The binder covered a mostly helical surface of the target, a transcriptional repressor, where exposed hydrophobic and aromatic side chains lay between charged ones and strand residues completed the patch. All structures and binding effects described here were computed, and none was tested in an experiment.

Target sequence: MRKTQQKDAIRSAFVLQNRPLSPEEVLVIAQGYTKSLSIATVYRNIHSLIEEGWLESVEMPGQVTRYEVAGKAHHHHFLCRSCGGVYELDGCPAPKEISLPPGFTATGHEFFVFGKCSACPISEVRQLPRTVVVDKQRNHRMAMIDPLEESNE

Starting design, a minibinder of 92 residues: NKLKIVIKKLDKIMNFDSRRGRRLRRFVRQADPNFIRFLQRILRFYGGNLEAVFEEFIENLFEDYEAYAEFEGIDDPEMLRRLRRFLRRLAQ

A model of the two together, with the target as the first chain:
Amino acid sequence: MRKTQQKDAIRSAFVLQNRPLSPEEVLVIAQGYTKSLSIATVYRNIHSLIEEGWLESVEMPGQVTRYEVAGKAHHHHFLCRSCGGVYELDGCPAPKEISLPPGFTATGHEFFVFGKCSACPISEVRQLPRTVVVDKQRNHRMAMIDPLEESNE
Amino acid sequence: NKLKIVIKKLDKIMNFDSRRGRRLRRFVRQADPNFIRFLQRILRFYGGNLEAVFEEFIENLFEDYEAYAEFEGIDDPEMLRRLRRFLRRLAQ
């Protein structure tokens, strides 16, 4: 009942945003669909959705793990270093033919692009603005460029 | 440098002349790196408004860190015991 509504709100955040999300981003977005949602509840539901195979993790070097809906076609990711948002890139831009030493066999590759998105957030064409209250995403813009997120790297 | 960022944020949003603000800062300075990393992540989403939501932050802090630790696979029972004791004393 309440657990079902919270899980549905979390799923809706992933579906509507249609990009990899951190647990904190999920919290902000899903609070627009249900009240009384804690980060602890978000952690537990993401864990459950991973176990069910509904979500997959997105790992990038030096980055907090993001999560996205599982079963998407092969794609890669863009990281906005200004706001921290992660977006999907269509296709595989890596060279199709990679020279390998004799006897070597490639089993896969990973490709990352990072830079700066336009204003913020960058809207994907497939992103549906069904969310009435996405201004809680000001934390997305504000927190990632505000004093707490001072660049000390 | 994660500690520095967290302390700077806390300095801006808490009155360090207040008893609870001074106690929280002292506790955070002595906390282990896992707790500091957790704070850095969640304080991003409070922006500059933590003072306005301080009571909600404190009320949820133990359960939220406990869930974070479980989610990240961190076995940190000493930090959890210290945090529980701190929060209990802060409520007095």
């Amino acid at each position: 009942m309440r657990k079902t509504q919270q899980k549905d709100a979390i799923r809706s955040a992933f579906v509507l945003q249609n990009r990899p999300l951190s647990p904190e981003e999920v919290l902000v977005i899903a609070q627009g669909y249900t009240k009384s949602l804690s980060i602890a509840t978000v952690y537990r539901n993401i864990h459950s959705l991973i176990e069910e195979g509904w979500l997959e993790s997105v790992e990038m070097p030096g980055q907090v793990t993001r999560y996205e809906v599982a079963g998407k076609a092969h794609h890669h990711h863009f990281l906005c270093r200004s706001c921290g948002g992660v977006y999907e890139l269509d296709g595989c831009p890596a060279p199709k033919e990679i020279s390998l030493p004799p006897g070597f066999t490639a089993t896969g590759h990973e490709f990352f692009v990072f830079g700066k998105c336009s204003a913020c957030p960058i809207s994907e064409v497939r992103q549906l603005p069904r969310t009435v209250v996405v201004d809680k995403q000001r934390n997305h813009r504000m927190a990632m460029i505000d004093p707490l997120e001072e660049s000390n790297e | 440098n994660k500690l520095k960022i967290v302390i700077k944020k806390l300095d801006k949003i808490m009155n360090f002349d207040s008893r609870r603000g001074r106690r929280l800062r002292r506790f955070v300075r002595q906390a282990d790196p896992n707790f500091i990393r957790f704070l850095q992540r969640i304080l991003r989403f409070y922006g500059g408004n933590l003072e306005a939501v301080f009571e909600e932050f404190i009320e949820n802090l133990f359960e939220d860190y406990e869930a974070y630790a479980e989610f990240e696979g961190i076995d940190d029972p000493e930090m959890l015991r210290r945090l529980r004791r701190f929060l209990r004393r802060l409520a007095q």

At the outset, binder helix 3 placed Arg41 against target Glu24 and Val64, with a salt bridge to the glutamate. Binder Phe45 rested on target Glu24 and Val28, and binder Arg44 on target Leu148 and Glu149. From helix 4, Glu63 formed a salt bridge with target Arg44 and, like Ala67, touched target Ala40. Binder Asp64 met target Ile39, binder Tyr68 met target Tyr43, and binder Phe71 sat among target Pro23, Tyr43, Ile46, His47 and Tyr67.

Each candidate was made from the best design up to that point, called the parent, and compared with it.

## Candidate 1: K12H, G47E

The replacements K12H and G47E were together predicted to boost binding. Neither position 12 in helix 1 nor position 47 in a loop held a lasting contact with the target, before or after. The binder shifted and its net charge became more negative, but the contacts did not explain the gain. Both replacements were carried forward.

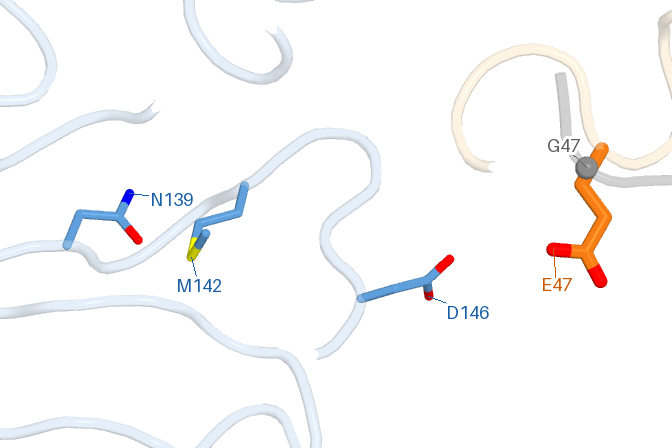
G47E, with the old residue in gray, the new one in orange, and target Asn139, Met142 and Asp146 in blue. Throughout, dashed lines are the polar contacts of just the one model drawn; the text follows the consensus of the predictions, so the two can differ.

## Candidate 2: K9Y, F45M

With K9Y and F45M, the design was more likely to bind, by the model. Position 9 in helix 1 made no stable contact in either form. In the parent, binder Phe45 lay against target Glu24, Glu25 and Val28, whereas Met45 met Glu24 and Leu27 as the binder moved. Flexible, nonpolar methionine may have fitted this helix surface better, although its effect could not be separated from that of K9Y. This candidate became the parent.

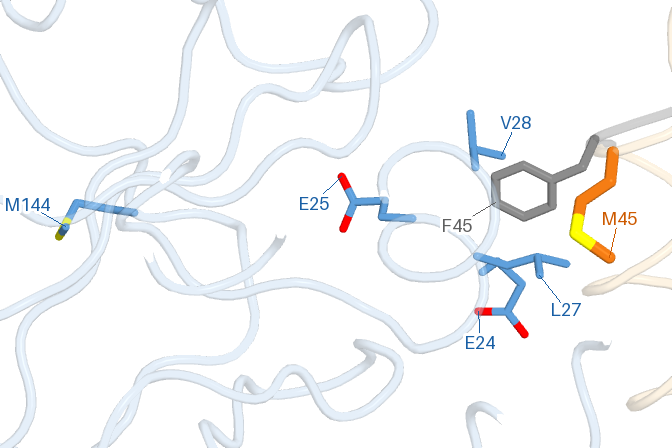
F45M beside target Glu24, Glu25, Leu27 and Val28.

## Candidate 3: F38Y, D64E

Combining F38Y with D64E was predicted to destabilize the complex severely. Binder Phe38 had only grazed target Tyr43, while binder Asp64 had leaned on target Ile39 and hydrogen-bonded to the backbone of Ala40. The candidate could not be placed reliably on the target. Glutamate keeps the charge but adds a methylene, which may have spoiled the geometry of that bond. The parent was kept.

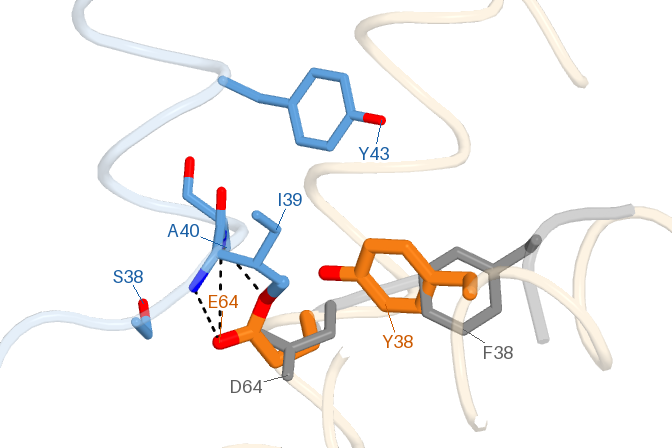
D64E and F38Y with target Ser38, Ile39, Ala40 and Tyr43.

## Candidate 4: R41L, D64N

R41L and D64N were predicted to diminish binding sharply, and both were dropped. Binder Arg41 had paired with target Glu24 and touched Val64, and binder Asp64 had bonded to the backbone of target Ala40. No dependable arrangement emerged for the new residues. Leucine cannot form a salt bridge, and neutral asparagine generally accepts hydrogen bonds less strongly than aspartate, so either could have been responsible.

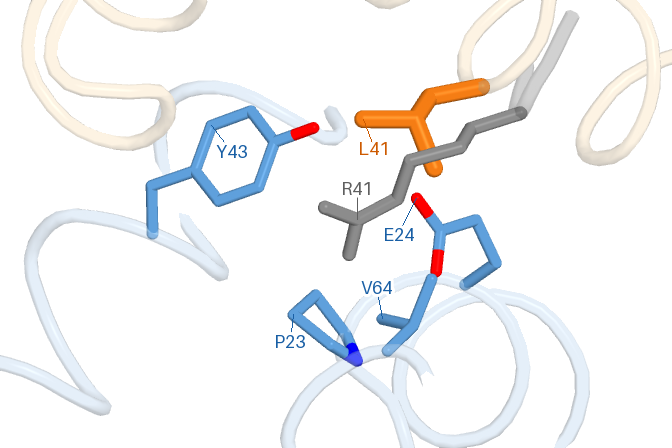
R41L, overlaid on the parent's pose, with target Pro23, Glu24, Tyr43 and Val64.

## Candidate 5: R41I, A67M, F71L

A candidate carrying R41I, A67M and F71L was far less likely to bind, by the model. In the parent, Arg41 had paired with target Glu24, Ala67 had fitted against target Ala40 and Tyr43, and Phe71 had touched target Tyr43, Ile46, His47 and Tyr67. The new contacts were uncertain. Loss of the charge pair and crowding at binder position 67 were plausible causes, and the leucine's share was unknown. None was retained.

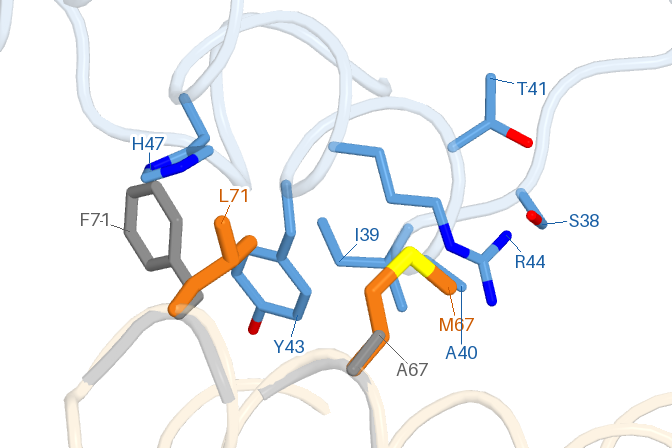
F71L and A67M, laid onto the parent's pose, near target Ala40, Tyr43, Arg44 and His47.

## Candidate 6: F38M, F71V

The pair F38M and F71V was predicted to destabilize the complex greatly, so the parent stayed. Binder Phe38 had been marginal at the interface, but Phe71 had covered the patch around target Tyr43, Ile46 and Tyr67. The model found no convincing placement afterward. Short, beta-branched valine may have failed to reach this patch, and it also suits helices poorly, though F38M could have contributed.

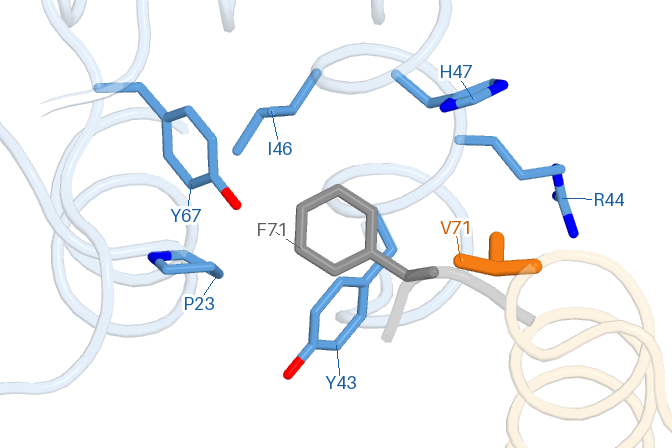
F71V among target Pro23, Tyr43, Ile46, His47 and Tyr67.

## Candidate 7: F38W, M45I, Y68F

Predicted binding diminished steeply with F38W, M45I and Y68F, which were all discarded. Binder Met45 had contacted target Glu24 and Leu27, while binder Tyr68 and, faintly, Phe38 had met target Tyr43. The candidate's position on the target was unresolved. All the new side chains were hydrophobic, which suggested that shape, or the tyrosine hydroxyl, mattered beyond nonpolar character alone.

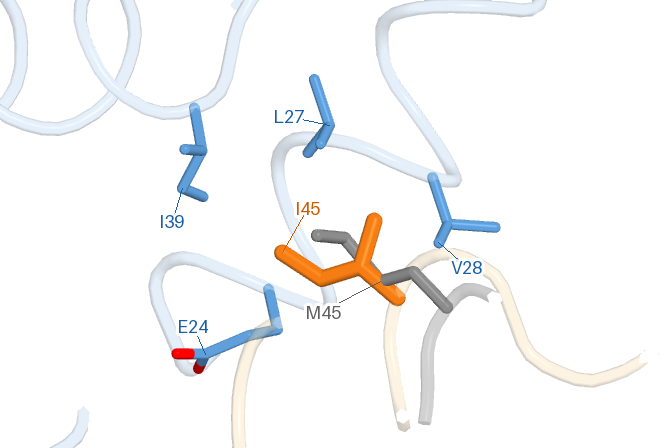
M45I, superimposed on the parent's pose, with target Glu24, Leu27, Val28 and Ile39.

## Candidate 8: F38Y, A67E, F71M

By the model, F38Y, A67E and F71M made the design much less likely to bind. All three original residues had bordered target Tyr43, Phe38 only lightly, and binder Ala67 had also sat against target Ala40. No trustworthy complex resulted. Putting a charged glutamate where a methyl group had fitted may have been costly, but the two aromatic replacements clouded that reading. The parent was unchanged.

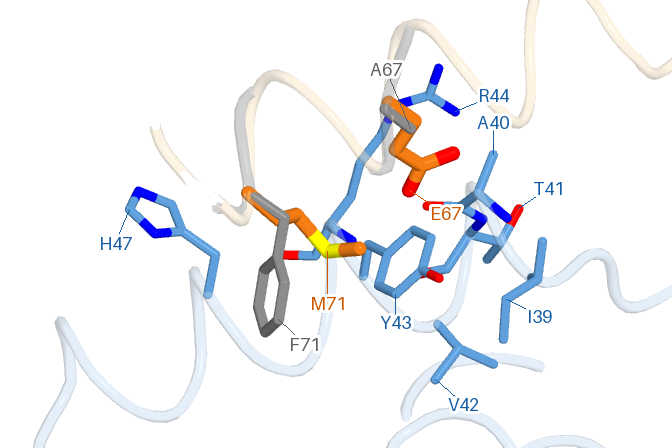
F71M and A67E, overlaid on the parent's pose, near target Ala40, Tyr43, Arg44 and His47.

## Candidate 9: R41I, M45H, Y68L

Together, R41I, M45H and Y68L were predicted to destabilize the complex strongly and were not kept. Binder Arg41 and Met45 had converged on target Glu24, and binder Tyr68 had rested on target Tyr43. Their successors could not be located with confidence. Removing a salt bridge while altering the packing of both interface helices probably left too little support.

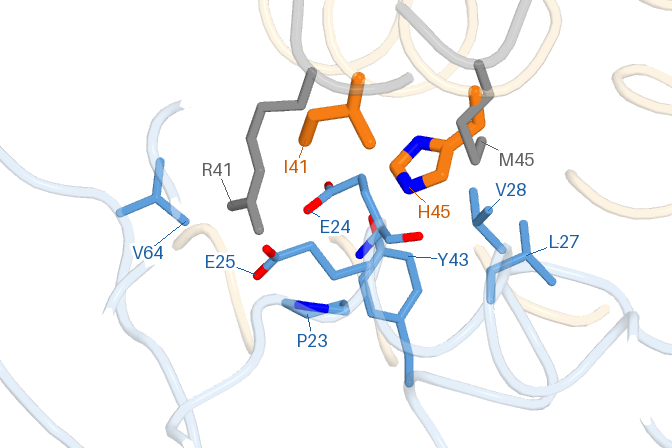
M45H and R41I, laid onto the parent's pose, with target Glu24, Leu27, Val28 and Val64.

## Candidate 10: E63Q, D64E

E63Q with D64E was predicted to diminish binding greatly. Binder Glu63 had touched target Ala40 and formed a salt bridge with target Arg44, next to the backbone bond made by binder Asp64. The candidate had no well-defined binding mode. Although conservative on paper, these replacements removed one charge and displaced another, which may have disrupted both polar links. Neither went forward.

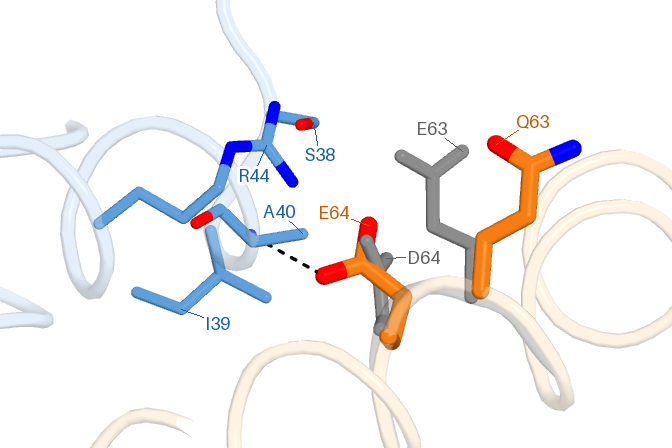
D64E and E63Q beside target Ser38, Ile39, Ala40 and Arg44.

## Candidate 11: D64L, A67L

After D64L and A67L, the design was far less likely to bind, by the model, and was set aside. Binder Asp64 and Ala67 had between them covered target Ile39, Ala40 and Tyr43, but no reliable contacts could be assigned to the leucines. A leucine side chain cannot hydrogen-bond to the target backbone, and the added bulk may have held helix 4 away from the surface.

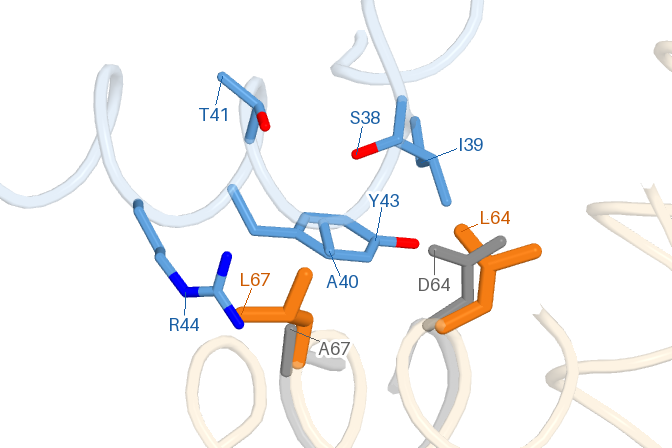
A67L and D64L, superimposed on the parent's pose, with target Ile39, Ala40 and Tyr43.

## Candidate 12: E63H, Y68I, F71L

The helix 4 replacements E63H, Y68I and F71L were predicted to destabilize the complex severely. Binder Glu63 had paired with target Arg44, and binder Tyr68 and Phe71 had both met target Tyr43. The new binding geometry was uncertain. Losing the acid along with both rings may have been too much at once, though no single cause was isolated. The parent remained.

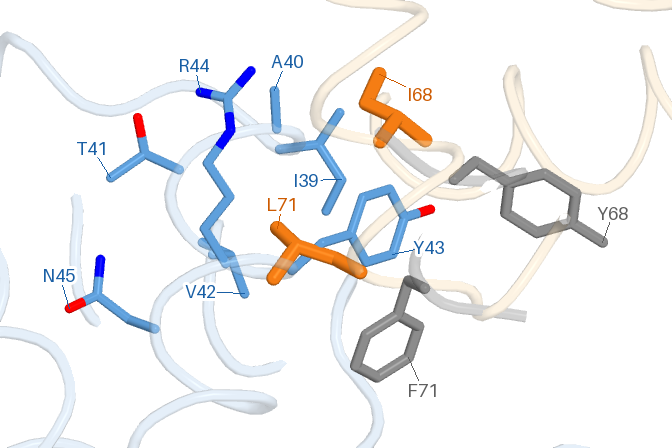
F71L and Y68I, overlaid on the parent's pose, near target Ile39, Ala40, Tyr43 and Arg44.

## Candidate 13: I42L, F54G, E56N

Together, I42L, F54G and E56N were predicted to stabilize the complex. In helix 3, Ile42 had only brushed target Tyr43, whereas Leu42 settled against target Ile39. Loop positions 54 and 56 had no persistent target contact before or after.

As the binder shifted, its Tyr46 came to lie on target Val28 and hydrogen-bond to Gln31. Binder Met45 traded target Leu27 for Glu25, and binder Phe71 lost target His47. Leucine branches farther from the backbone than isoleucine and may have seated helix 3 better, but the loop replacements could also have driven the change. All three passed into the new parent.

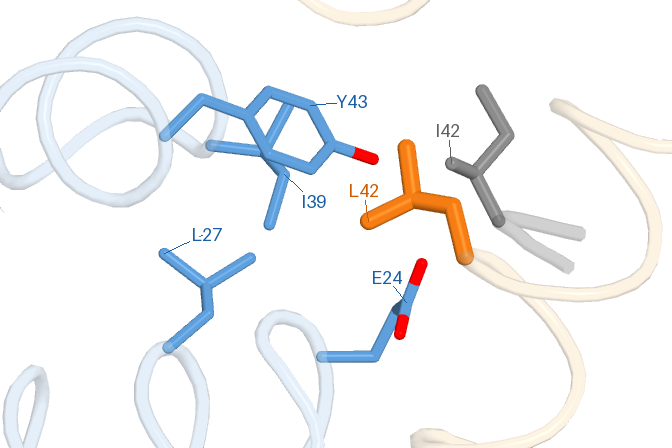
I42L with target Glu24, Leu27, Ile39 and Tyr43.

## Candidate 14: L42Y, M45N

L42Y and M45N left the design much less likely to bind, by the model. Binder Leu42 had contacted target Ile39, and Met45 had stretched across target Glu24, Glu25 and Val28. The candidate could not be positioned convincingly. Tyrosine may have been too large for the first site, or asparagine too short and polar for the second. Both were discarded.

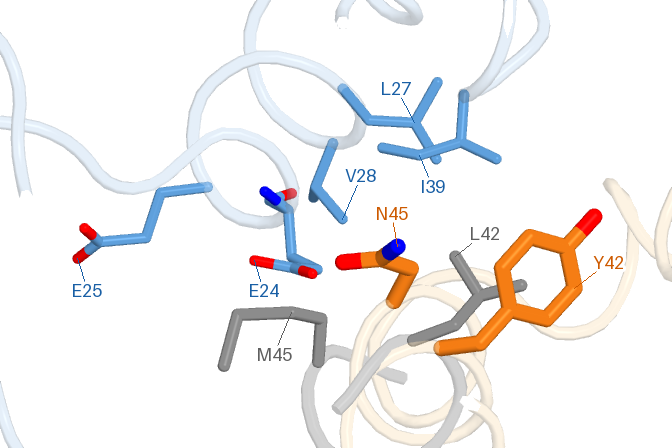
M45N and L42Y, laid onto the parent's pose, with target Glu24, Glu25, Val28 and Ile39.

## Candidate 15: E63S, F71M

Predicted binding diminished greatly with E63S and F71M, and the parent was retained. Binder Glu63 had met target Ala40 and paired with target Arg44, but in the shifted complex Ser63 merely skimmed Ala40. Binder Met71 kept the phenylalanine's contacts with target Tyr43, Ile46 and Tyr67 while losing Pro23. Since much of that packing survived, the missing salt bridge seemed the likelier cause, though it was not tested alone.

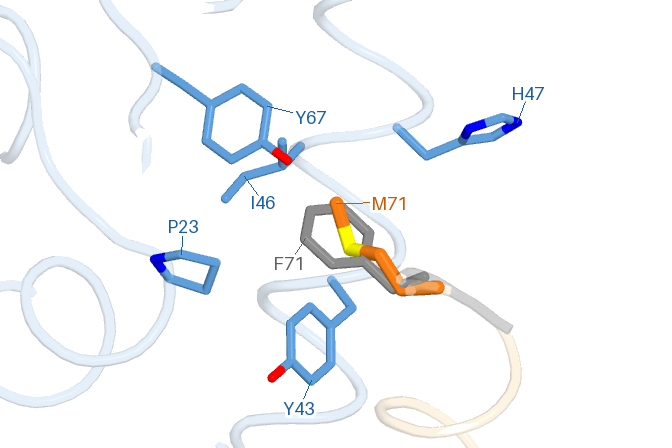
F71M among target Pro23, Tyr43, Ile46, His47 and Tyr67.

## Candidate 16: F38Y, R44F

F38Y plus R44F was predicted to destabilize the complex. Binder Tyr38, like Phe38, hardly reached target Ile39 and Tyr43. Binder Arg44 had no stable contact in this parent, and Phe44 only grazed target Cys83. The binder moved, however, and target Ala40 lost both its packing with binder Glu63 and its backbone bond to Asp64. The cost may therefore have arisen indirectly, on helix 4. Neither replacement was kept.

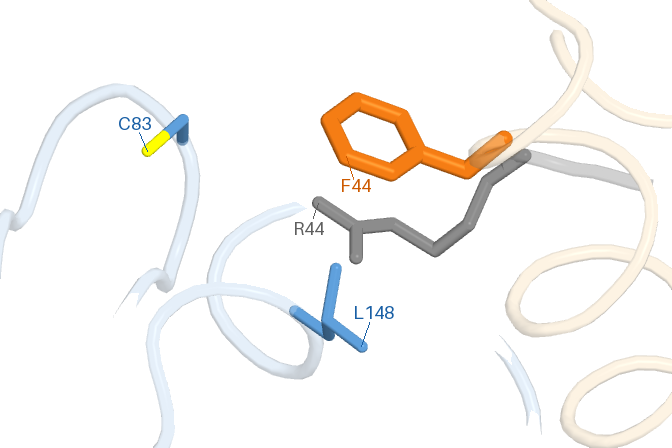
R44F with target Cys83 and Leu148.

## Candidate 17: Y46R, F71L

With Y46R and F71L, the design was about as likely to bind as the parent, by the model. Binder Arg46 gave up the tyrosine's contacts with target Val28 and Gln31. Binder Leu71 still met target Tyr43, Ile46 and Tyr67, exchanging Pro23 for His47.

In the shifted complex, binder Met45 moved from target Glu25 to Leu27, and binder Glu70 reached target His47. Binder Arg41 lost its packing against target Glu24, and Asp64 its bond to the target backbone. The gains may have offset the losses, and leucine appeared tolerable at position 71 in this setting. The parent was kept.

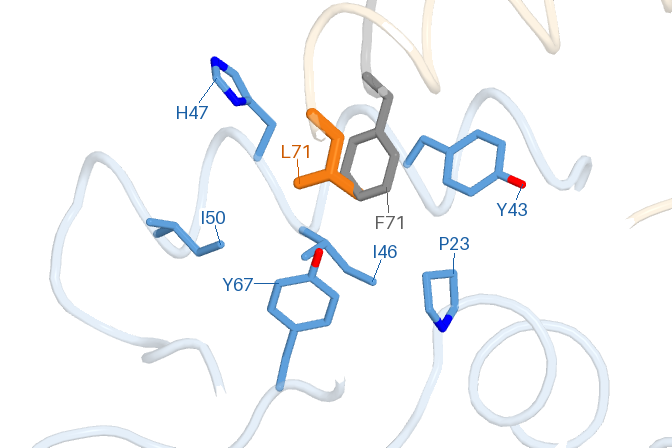
F71L among target Pro23, Tyr43, Ile46, His47, Ile50 and Tyr67.

## The resulting design

Candidate 13 was the best overall and, by the model, far more likely to bind than the starting design, with a confidently predicted interface. It carried K9Y, K12H, I42L, F45M, G47E, F54G and E56N.

Final sequence: NKLKIVIKYLDHIMNFDSRRGRRLRRFVRQADPNFIRFLQRLLRMYEGNLEAVGENFIENLFEDYEAYAEFEGIDDPEMLRRLRRFLRRLAQ

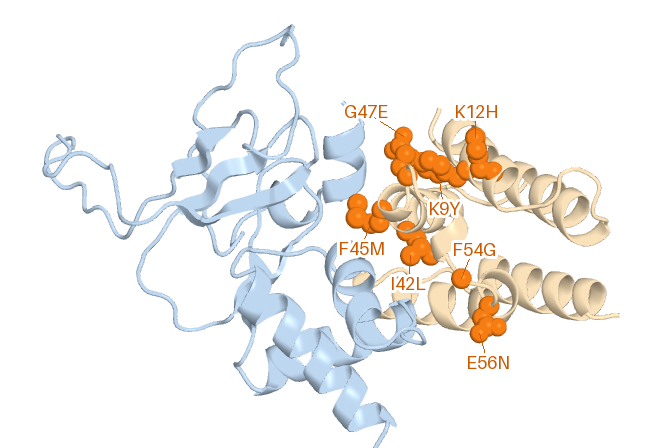
The whole final complex, with the target in pale blue, the binder in pale orange, and side chains that differ from the start as orange spheres.

## What the target wanted from a binder

The predictions favored hydrophobic packing flanked by salt bridges. On helix 3, that meant Arg41 opposite target Glu24, leucine at 42 against target Ile39, and a flexible nonpolar residue such as Met45 along target Glu24, Glu25 and Val28. Binder Tyr46 added a hydrogen bond to target Gln31 but appeared dispensable.

On helix 4, they favored Glu63 opposite target Arg44, the short acid Asp64 at the backbone of target Ala40, a small Ala67, and Tyr68 against target Tyr43. Position 71 suited a hydrophobic side chain able to reach target Tyr43, Ile46 and Tyr67, with phenylalanine retained and leucine tolerated in one combination.

The predictions argued against removing the charge at binder position 41 or 63, replacing Asp64, enlarging Ala67 or making position 45 polar. Candidates that altered binder Phe38 or Tyr68 also always fared worse. Because replacements came in groups, each preference remained an inference, and every predicted gain included a change at a position with no lasting target contact.